# Shaping a nanobody against a ketosteroid isomerase-like protein

A methionine at the very start of the target chain marks this binding site, with a helix running on from it and a loop phenylalanine nearby. The target is a ketosteroid isomerase-like protein from Mucilaginibacter, and the binder is a nanobody, a single antibody domain with three binding loops, CDR1 to CDR3.

Target sequence: MTNKEIIAQVIEAFDNSDGATITSHMTDDVEWHMLGDQVYSGIETVKKFFNDNQDMKVTSSLKNHIIADGDTIVVNGEITCTISNGDLCNMYYCDIYELENFRIKKLTSYIVDKKG

Starting nanobody: DVQLVESGGGLVQAGGSLRLSCAASGFTFSDESMYWGRQAPGKGREWVSGISDDGDEKAYASSVKGRFTISRDNAKNTLYLQMNNLKPEDTALYYCVKLVYEDEDEDFLIVKEKYWGQGTQVTVSS

Computed backbone of the complex, before any changes:
Amino acid sequence: MTNKEIIAQVIEAFDNSDGATITSHMTDDVEWHMLGDQVYSGIETVKKFFNDNQDMKVTSSLKNHIIADGDTIVVNGEITCTISNGDLCNMYYCDIYELENFRIKKLTSYIVDKKG
Amino acid sequence: DVQLVESGGGLVQAGGSLRLSCAASGFTFSDESMYWGRQAPGKGREWVSGISDDGDEKAYASSVKGRFTISRDNAKNTLYLQMNNLKPEDTALYYCVKLVYEDEDEDFLIVKEKYWGQGTQVTVSS
Repeated sequence: MTNKEIIAQVIEAFDNSDGATITSHMTDDVEWHMLGDQVYSGIETVKKFFNDNQDMKVTSSLKNHIIADGDTIVVNGEITCTISNGDLCNMYYCDIYELENFRIKKLTSYIVDKKG
Repeated sequence: DVQLVESGGGLVQAGGSLRLSCAASGFTFSDESMYWGRQAPGKGREWVSGISDDGDEKAYASSVKGRFTISRDNAKNTLYLQMNNLKPEDTALYYCVKLVYEDEDEDFLIVKEKYWGQGTQVTVSS
């Protein structure tokens, strides 16, 4: 069992909007830095994020790279999702996972809306 | 044919202990990382604990660390979860899980398939 295997499970959980699985892999003092937006500090704040966004459903996911160096895993790719009003979102992403003892201690997300 | 059969669940009072077992067949158990998941009523599935193929690396969700111990016996193709100091919030269907990954050459490690059994019910009364 490797850090890369743990992150593969977490990425699959993100693709399925499975906040319970995602947060089960996080430390109690986890930080999620959504750059350009806000920082979610602590596991309860991250759980609240997933609870508040239950209407977001991933419809397509493309993983371009998964790169591991020790306790740091970088994933970049592209995602398409729907929200409750039927609108689509299309994004490029780069997520940097920092793990401690096979659990996510910090997640840094760079999210860029796709443009025509 | 991959088969995973969980057992050892039951009704227990808070503070009590249970030991879960998962009998594995249809694959080379000693070559695989294994993990336990659980699903509480009306909630999503959560990861509980994982163990490497040789048993040397173990990981736990924060909610169970210090109370639960994962282990395996590769000679018996059996995965275990020792659960101590049980709490009502531990009430759930517990199941063991085997994952299959696509592209194990490390550039594109993606979960391709998941196998799990029927699960064993753990109910913790207050």

All structures here are computed, and each effect reflects how a structure prediction model rates the interface, with nothing measured. Residues are numbered sequentially along each chain, not by an antibody scheme.

In the starting model, our first lead, CDR3 lies along the target helix bearing Lys4, Glu5, Ala8, Gln9 and Glu12. CDR1 and CDR2 gather around target Met1, while the nanobody's framework meets target Thr21, Ser24 and His25.

## Y101E

Tyr101 in CDR3 rests against the target's Glu5 and Ala8 and hydrogen-bonds to Gln9. This mutant replaces it with glutamate. Its predicted affinity is far lower than the current lead's.

The model cannot place the mutant reliably. Losing the ring probably costs packing, and a negative charge beside target Glu5 may add repulsion.

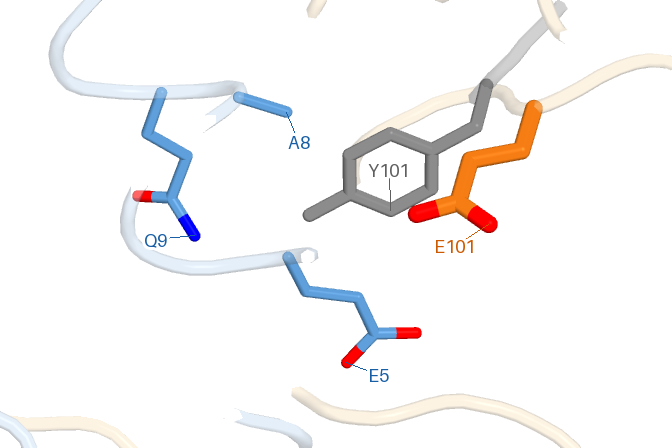
Y101E laid onto the earlier design's pose, with the old side chain in gray, the new one in orange and target Glu5, Ala8 and Gln9 in blue. Dashes in these pictures mark polar contacts in a single prediction; the description keeps to bonds found in a majority of the models.

## Y101R

The same tyrosine, lying across target Glu5, Ala8 and Gln9, now becomes a positively charged arginine. The swap is predicted to compromise affinity severely.

Again, no dependable pose emerges. Arginine could in principle pair with target Glu5, but with both charges faring badly, this spot seems to prefer an uncharged ring.

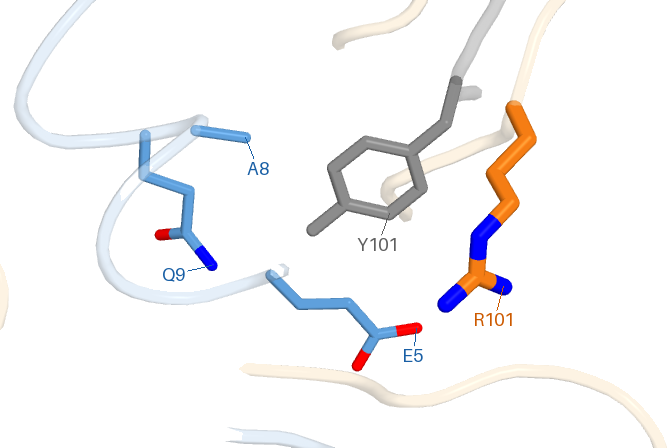
Y101R overlaid on the earlier pose, beside target Glu5, Ala8 and Gln9.

## Y101F

Phenylalanine keeps the ring of the binder's Tyr101 and removes the hydroxyl, its hydrogen-bonding link to target Gln9. The predicted call is better, and this mutant becomes the current lead.

Phe101 sits against target Glu5, Ala8 and Gln9. The hydrogen bond appears dispensable, and the ring is probably what counts. Even polar side chains have carbon stretches that an aromatic face can cover.

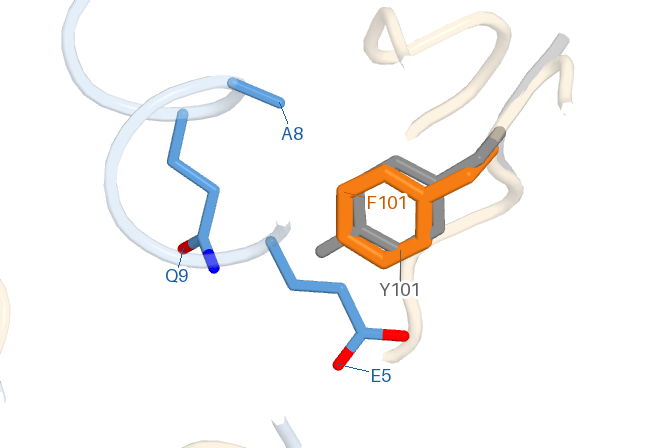
Y101F with target Glu5, Ala8 and Gln9.

## E57K

Glu57 in CDR2 leans on the target's loop residue Phe102, and a swap to lysine reverses its charge. Predicted affinity comes out about level, so the current lead stays.

Lys57 also leans on Phe102, while the binder's Phe108 loses contact with target Ile66. Position 57 may rely on its carbon stem more than its charged tip.

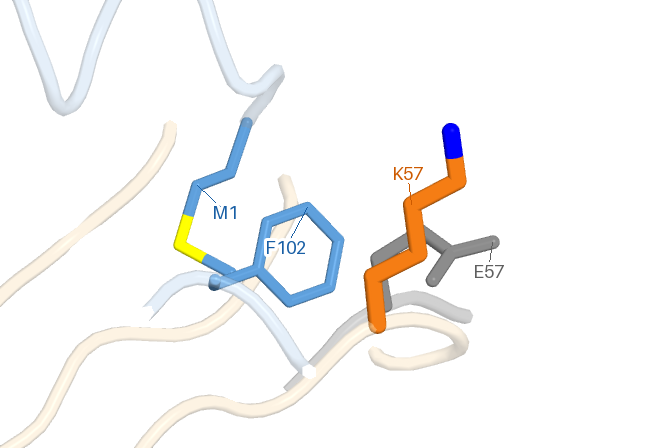
E57K with target Met1 and Phe102.

## S52M

In the current lead, Ser52 of CDR2 only grazes target Met1. Here it becomes a longer, greasier methionine. Modelled affinity is much lower.

There is no trustworthy pose to inspect. One possibility is that serine occupies a tight space with little room for anything larger.

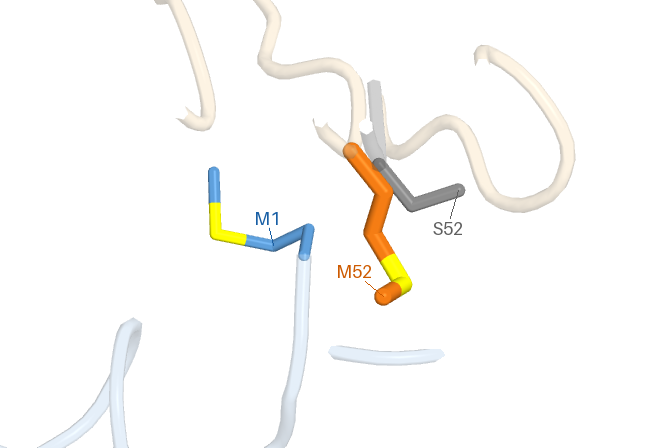
S52M beside target Met1.

## K58T

Lys58, also in CDR2, brushes target Met1 and Phe102 and is swapped for threonine. The change is predicted to leave affinity about where it was, and it is not kept.

Thr58 makes the same faint contacts, suggesting that neither lysine's length nor its charge matters much here.

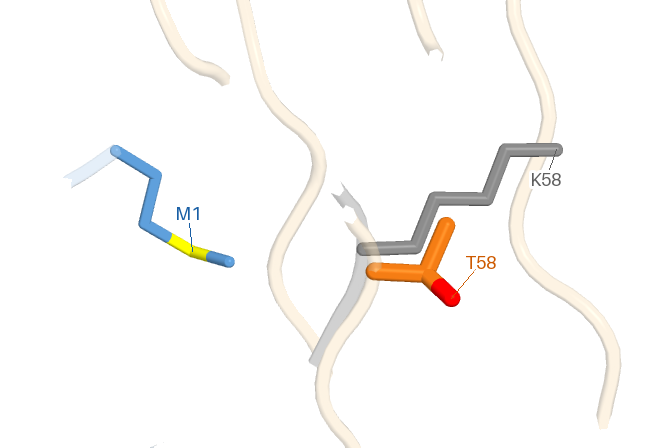
K58T near target Met1.

## V111H

Val111 in CDR3 nestles against Ala8, Gln9 and Glu12 on the target helix. This mutant puts histidine there. The computed verdict is far worse.

The model finds no convincing arrangement for the pair. A wider, more polar ring plausibly fits poorly where compact valine meets the helix.

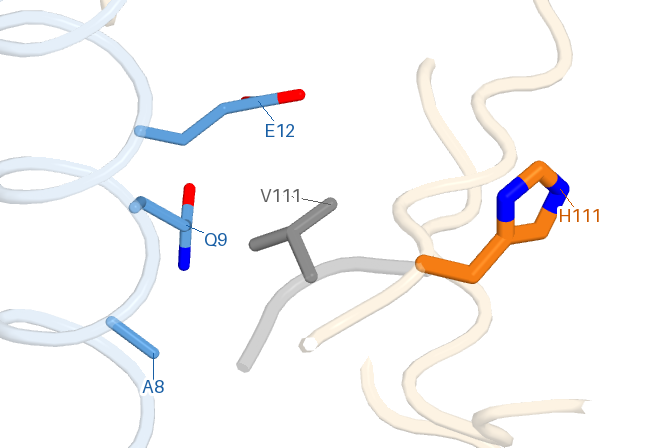
V111H laid onto the earlier pose, with target Ala8, Gln9 and Glu12.

## L99Q

Leu99 in CDR3 presses against target Gln9, and this swap makes it a glutamine too. The result is a large predicted affinity loss.

Gln99 keeps the contact and even adds a hydrogen bond to Gln9. Elsewhere, binder Ser33 leaves target Met1 to bond with Glu5, binder Trp47 and Glu57 pick up Met1, and binder Val111 loses Gln9. The new bond may not repay this rearrangement, or the cost of pulling a polar group out of water.

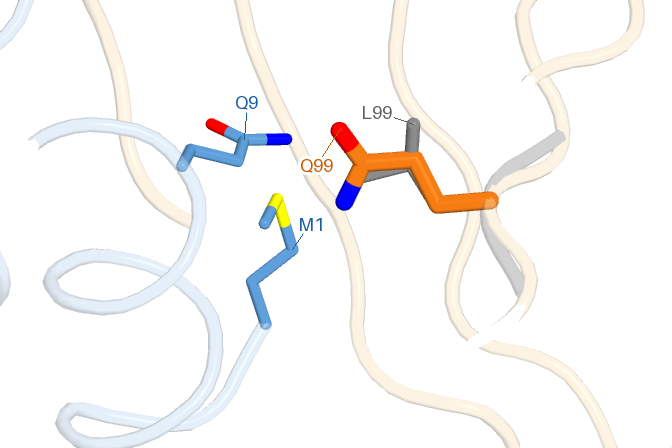
L99Q with target Met1 and Gln9.

## D56G, D103Y and V111I

Asp56 in CDR2 and Asp103 in CDR3, neither in consistent contact with the target, become glycine and tyrosine. Binder Val111, against target Ala8, Gln9 and Glu12, grows to isoleucine. Predicted affinity is higher, and all three swaps enter the current lead.

Gly56 still makes no lasting contact, Tyr103 hydrogen-bonds to target Lys4, and Ile111 covers target Gln9 and Glu12. The new bond could help, as could shedding negative charge against a helix bearing glutamates, but this mutant cannot separate the contributions.

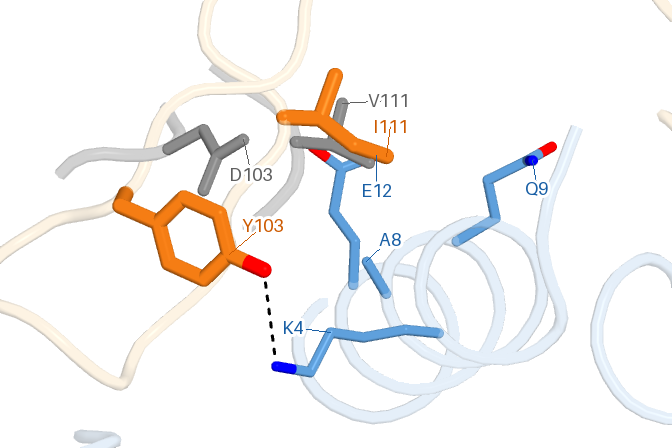
V111I and D103Y with target Lys4, Ala8, Gln9 and Glu12.

## S33G, Y35M and L109F

In CDR1, Ser33 hydrogen-bonds to the backbone of target Met1, and Tyr35 now rests on that same residue. In CDR3, Leu109 lies against target Lys4 and Glu5. Changing them to glycine, methionine and phenylalanine, respectively, is predicted to weaken binding sharply.

The mutant's placement is uncertain. Glycine cannot offer serine's hydroxyl, and the other swaps reshape packing surfaces, so any of them could be responsible.

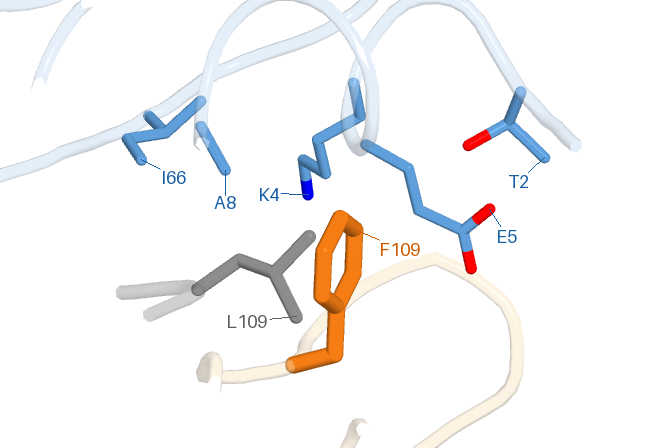
L109F overlaid on the earlier pose, with target Thr2, Lys4, Glu5, Ala8 and Ile66.

## I51V, S52M and L109K

Ile51 and Ser52 in CDR2, both just skimming target Met1, become valine and methionine. Binder Leu109, against target Lys4 and Glu5, becomes lysine. The predicted call is much worse.

No reliable pose results. S52M was damaging alone and may be explanation enough, although a lysine beside target Lys4 could also be unwelcome.

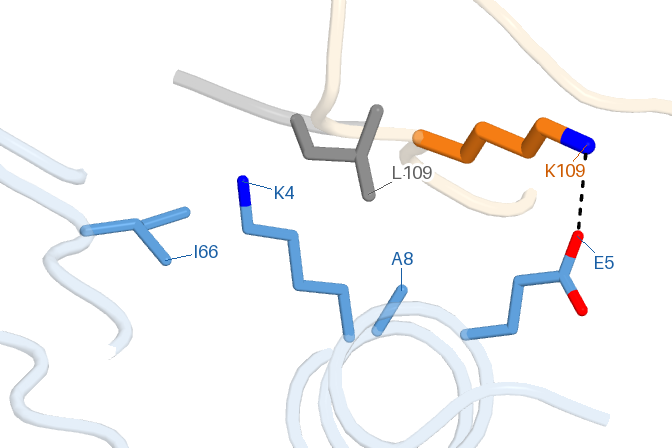
L109K with target Lys4, Glu5, Ala8 and Ile66.

## S52D, L99K and Y103E

This mutant adds charges to the binder. Aspartate replaces Ser52 at the fringe of target Met1, lysine replaces Leu99 against target Gln9, and glutamate replaces Tyr103, which bonds to target Lys4. Together they bring a steep loss in predicted affinity.

The model cannot settle on a pose. Lys99 is a reasonable suspect, given how polar glutamine fared there, but its effect is not isolated.

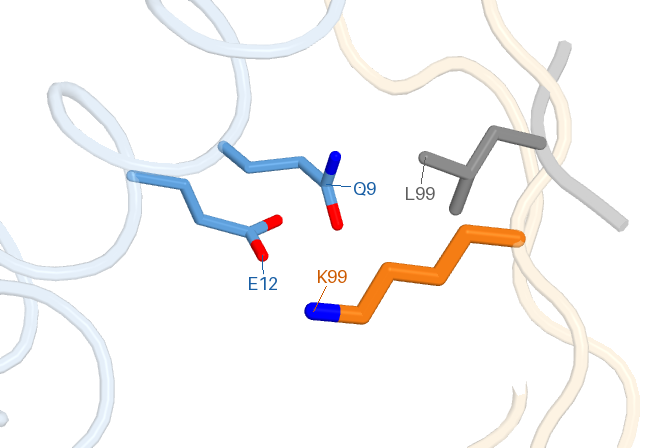
L99K with target Gln9 and Glu12.

## L109P

The binder's Leu109, resting on target Lys4 and Glu5, becomes proline. Expected affinity is higher than the current lead's, and the swap is carried forward.

Pro109 touches the same residues, but its neighbors adjust. Binder Tyr103 moves its hydrogen bond from target Lys4 to Glu5, while binder Phe101 and Asp107 lose touch with target Ala8 and His65, respectively. Proline's ring restricts the backbone, so the benefit may come from holding CDR3 in a suitable shape.

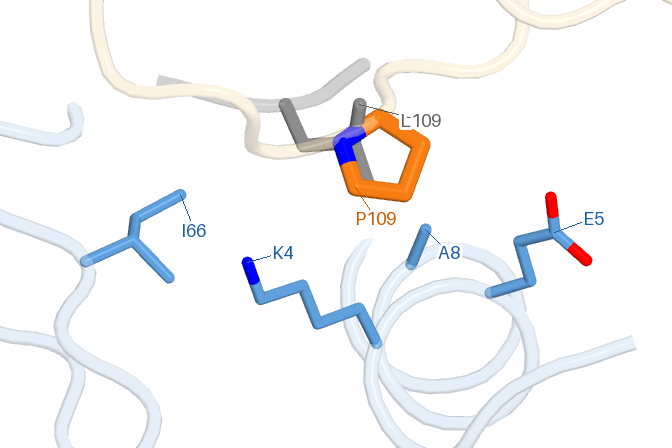
L109P with target Lys4, Glu5, Ala8 and Ile66.

## K58T in the Pro109 background

Binder Lys58 still makes only glancing contact with target Met1 and Phe102 when it is again swapped for threonine. The mutation is predicted to leave affinity essentially unchanged, and lysine stays.

Thr58 remains at the margin, and binder Phe108 loses contact with target Ile11. Position 58 seems to contribute little in either background.

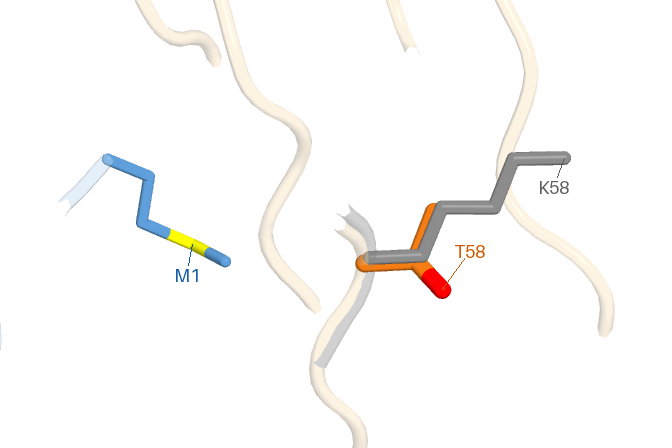
K58T beside target Met1.

## Y35M

Tyr35 in CDR1, which rests on target Met1, now changes to methionine with no accompanying swaps. The computed call is far worse.

Met35 touches both Met1 and Gln9 of the target, but binder Ala59 loses Met1 and binder Tyr103 loses its bond to Glu5. A flexible chain may brace the interface less well than a flat ring. This swap could also account for the earlier loss alongside S33G and L109F.

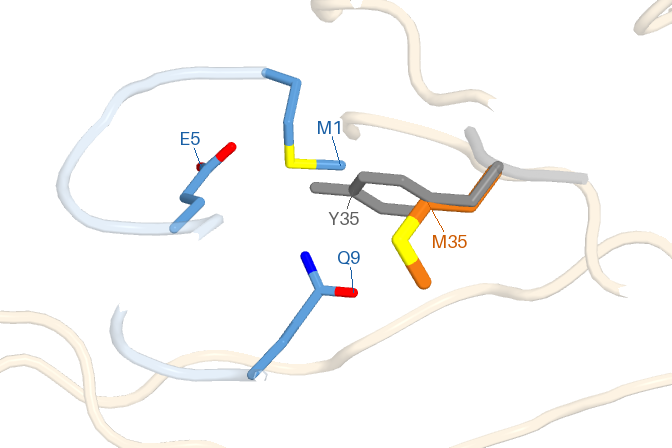
Y35M with target Met1, Glu5 and Gln9.

## K58T, E104I and D105N

Binder Lys58, at the edge of target Met1 and Phe102, becomes threonine. Glu104 and Asp105 in CDR3, which have no stable target contacts, become isoleucine and asparagine. The prediction is affinity parity, so the current lead stands.

Thr58 keeps its light contacts, while Ile104 and Asn105 just reach target Lys63 and Asn64, respectively. Binder Phe108 picks up target Asn64, His65 and Val75, and binder Pro109 loses Glu5. These shifts may offset each other or simply matter little.

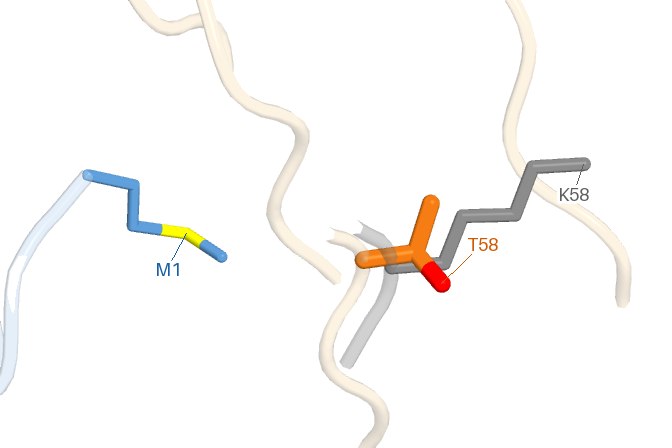
K58T from the combined mutant, with target Met1.

## P109I

Binder Pro109, against target Lys4 and Glu5, is swapped for isoleucine. Predicted affinity is lower, so proline stays.

Ile109 meets the same pair. Binder Asp107 gains a backbone-to-backbone hydrogen bond with target Ile66, and binder Phe108 loses target Ile11. Because leucine, isoleucine and proline share the same partners, proline's advantage more likely lies in loop geometry.

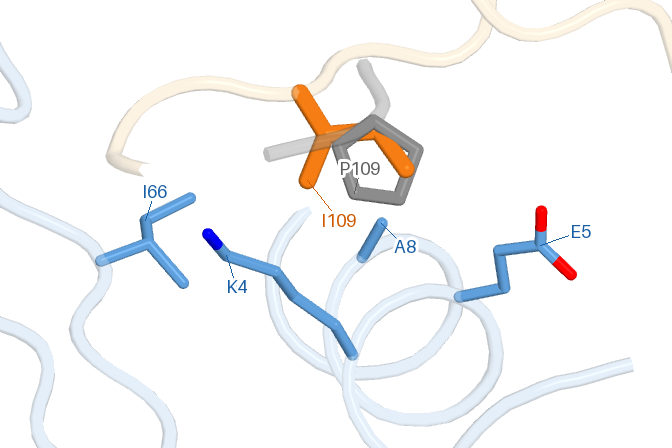
P109I with target Lys4, Glu5, Ala8 and Ile66.

## I111V

Binder Ile111, lying on target Gln9 and Glu12, returns to the original valine. The swap is predicted to make little difference to affinity, and isoleucine is retained.

Val111 contacts target Ala8, Gln9 and Glu12, and binder Phe101 regains Ala8. Either branched side chain seems to serve. That suggests the earlier three-swap gain owed more to D56G or D103Y, though the background has since changed.

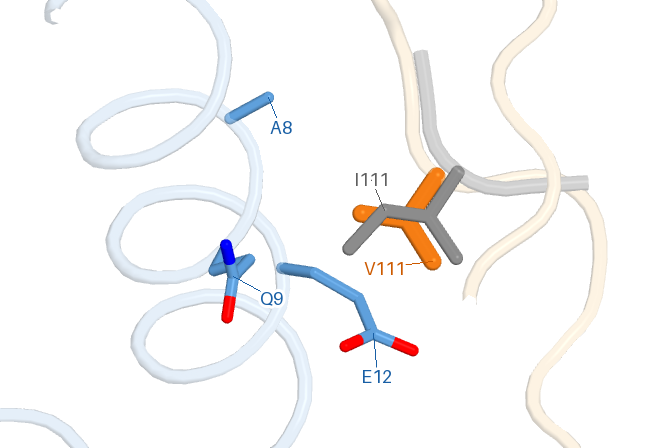
I111V with target Ala8, Gln9 and Glu12.

## The resulting nanobody

The best design overall is the one reached with L109P, which also carries D56G, Y101F, D103Y and V111I. Its interface is modelled with confidence, and it is predicted to bind far better than the starting nanobody.

Final sequence: DVQLVESGGGLVQAGGSLRLSCAASGFTFSDESMYWGRQAPGKGREWVSGISDDGGEKAYASSVKGRFTISRDNAKNTLYLQMNNLKPEDTALYYCVKLVFEYEDEDFPIIKEKYWGQGTQVTVSS

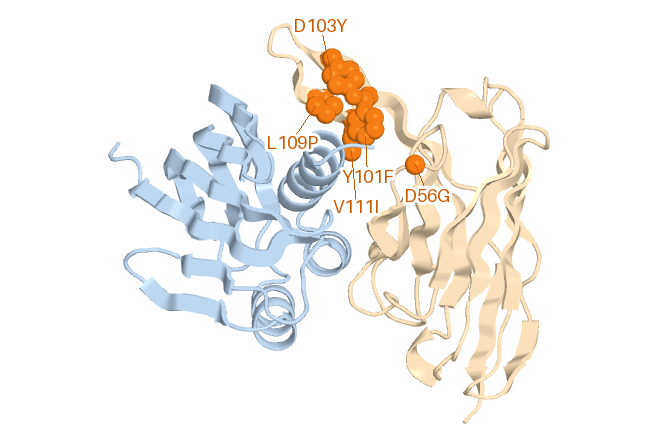
The whole final complex, with the target in pale blue, the binder in pale orange and the side chains that differ from the start as orange spheres.

## What this target wants from a binder

Along the target helix, the predictions favor nonpolar binder side chains despite the polar surface: leucine at 99, phenylalanine at 101, and valine or isoleucine at 111. Proline is preferred at 109, probably for the shape it gives the loop. Around target Met1, they favor keeping the binder's aromatic Tyr35 and small Ser52.

Other contacts support the final model, though none is tested alone. Binder Tyr103 hydrogen-bonds to target Glu5, and binder Asp107 and Lys114 form salt bridges with target Lys4 and Glu12. Binder Phe108 covers a patch including target Ala8, Ile11, Ile66 and Ile73. Binder Ser33 holds the Met1 backbone, while framework Arg45 and Trp47 engage target Thr21, Ser24 and His25.

The swaps tried at binder positions 57, 58, 104 and 105 make little computed difference. The predictions argue against charge at 101, a polar replacement at 99, histidine at 111, bulk at 52 and trading the ring at 35 for a flexible chain. On this surface, they favor a close nonpolar fit against target Gln9 over a hydrogen bond to it.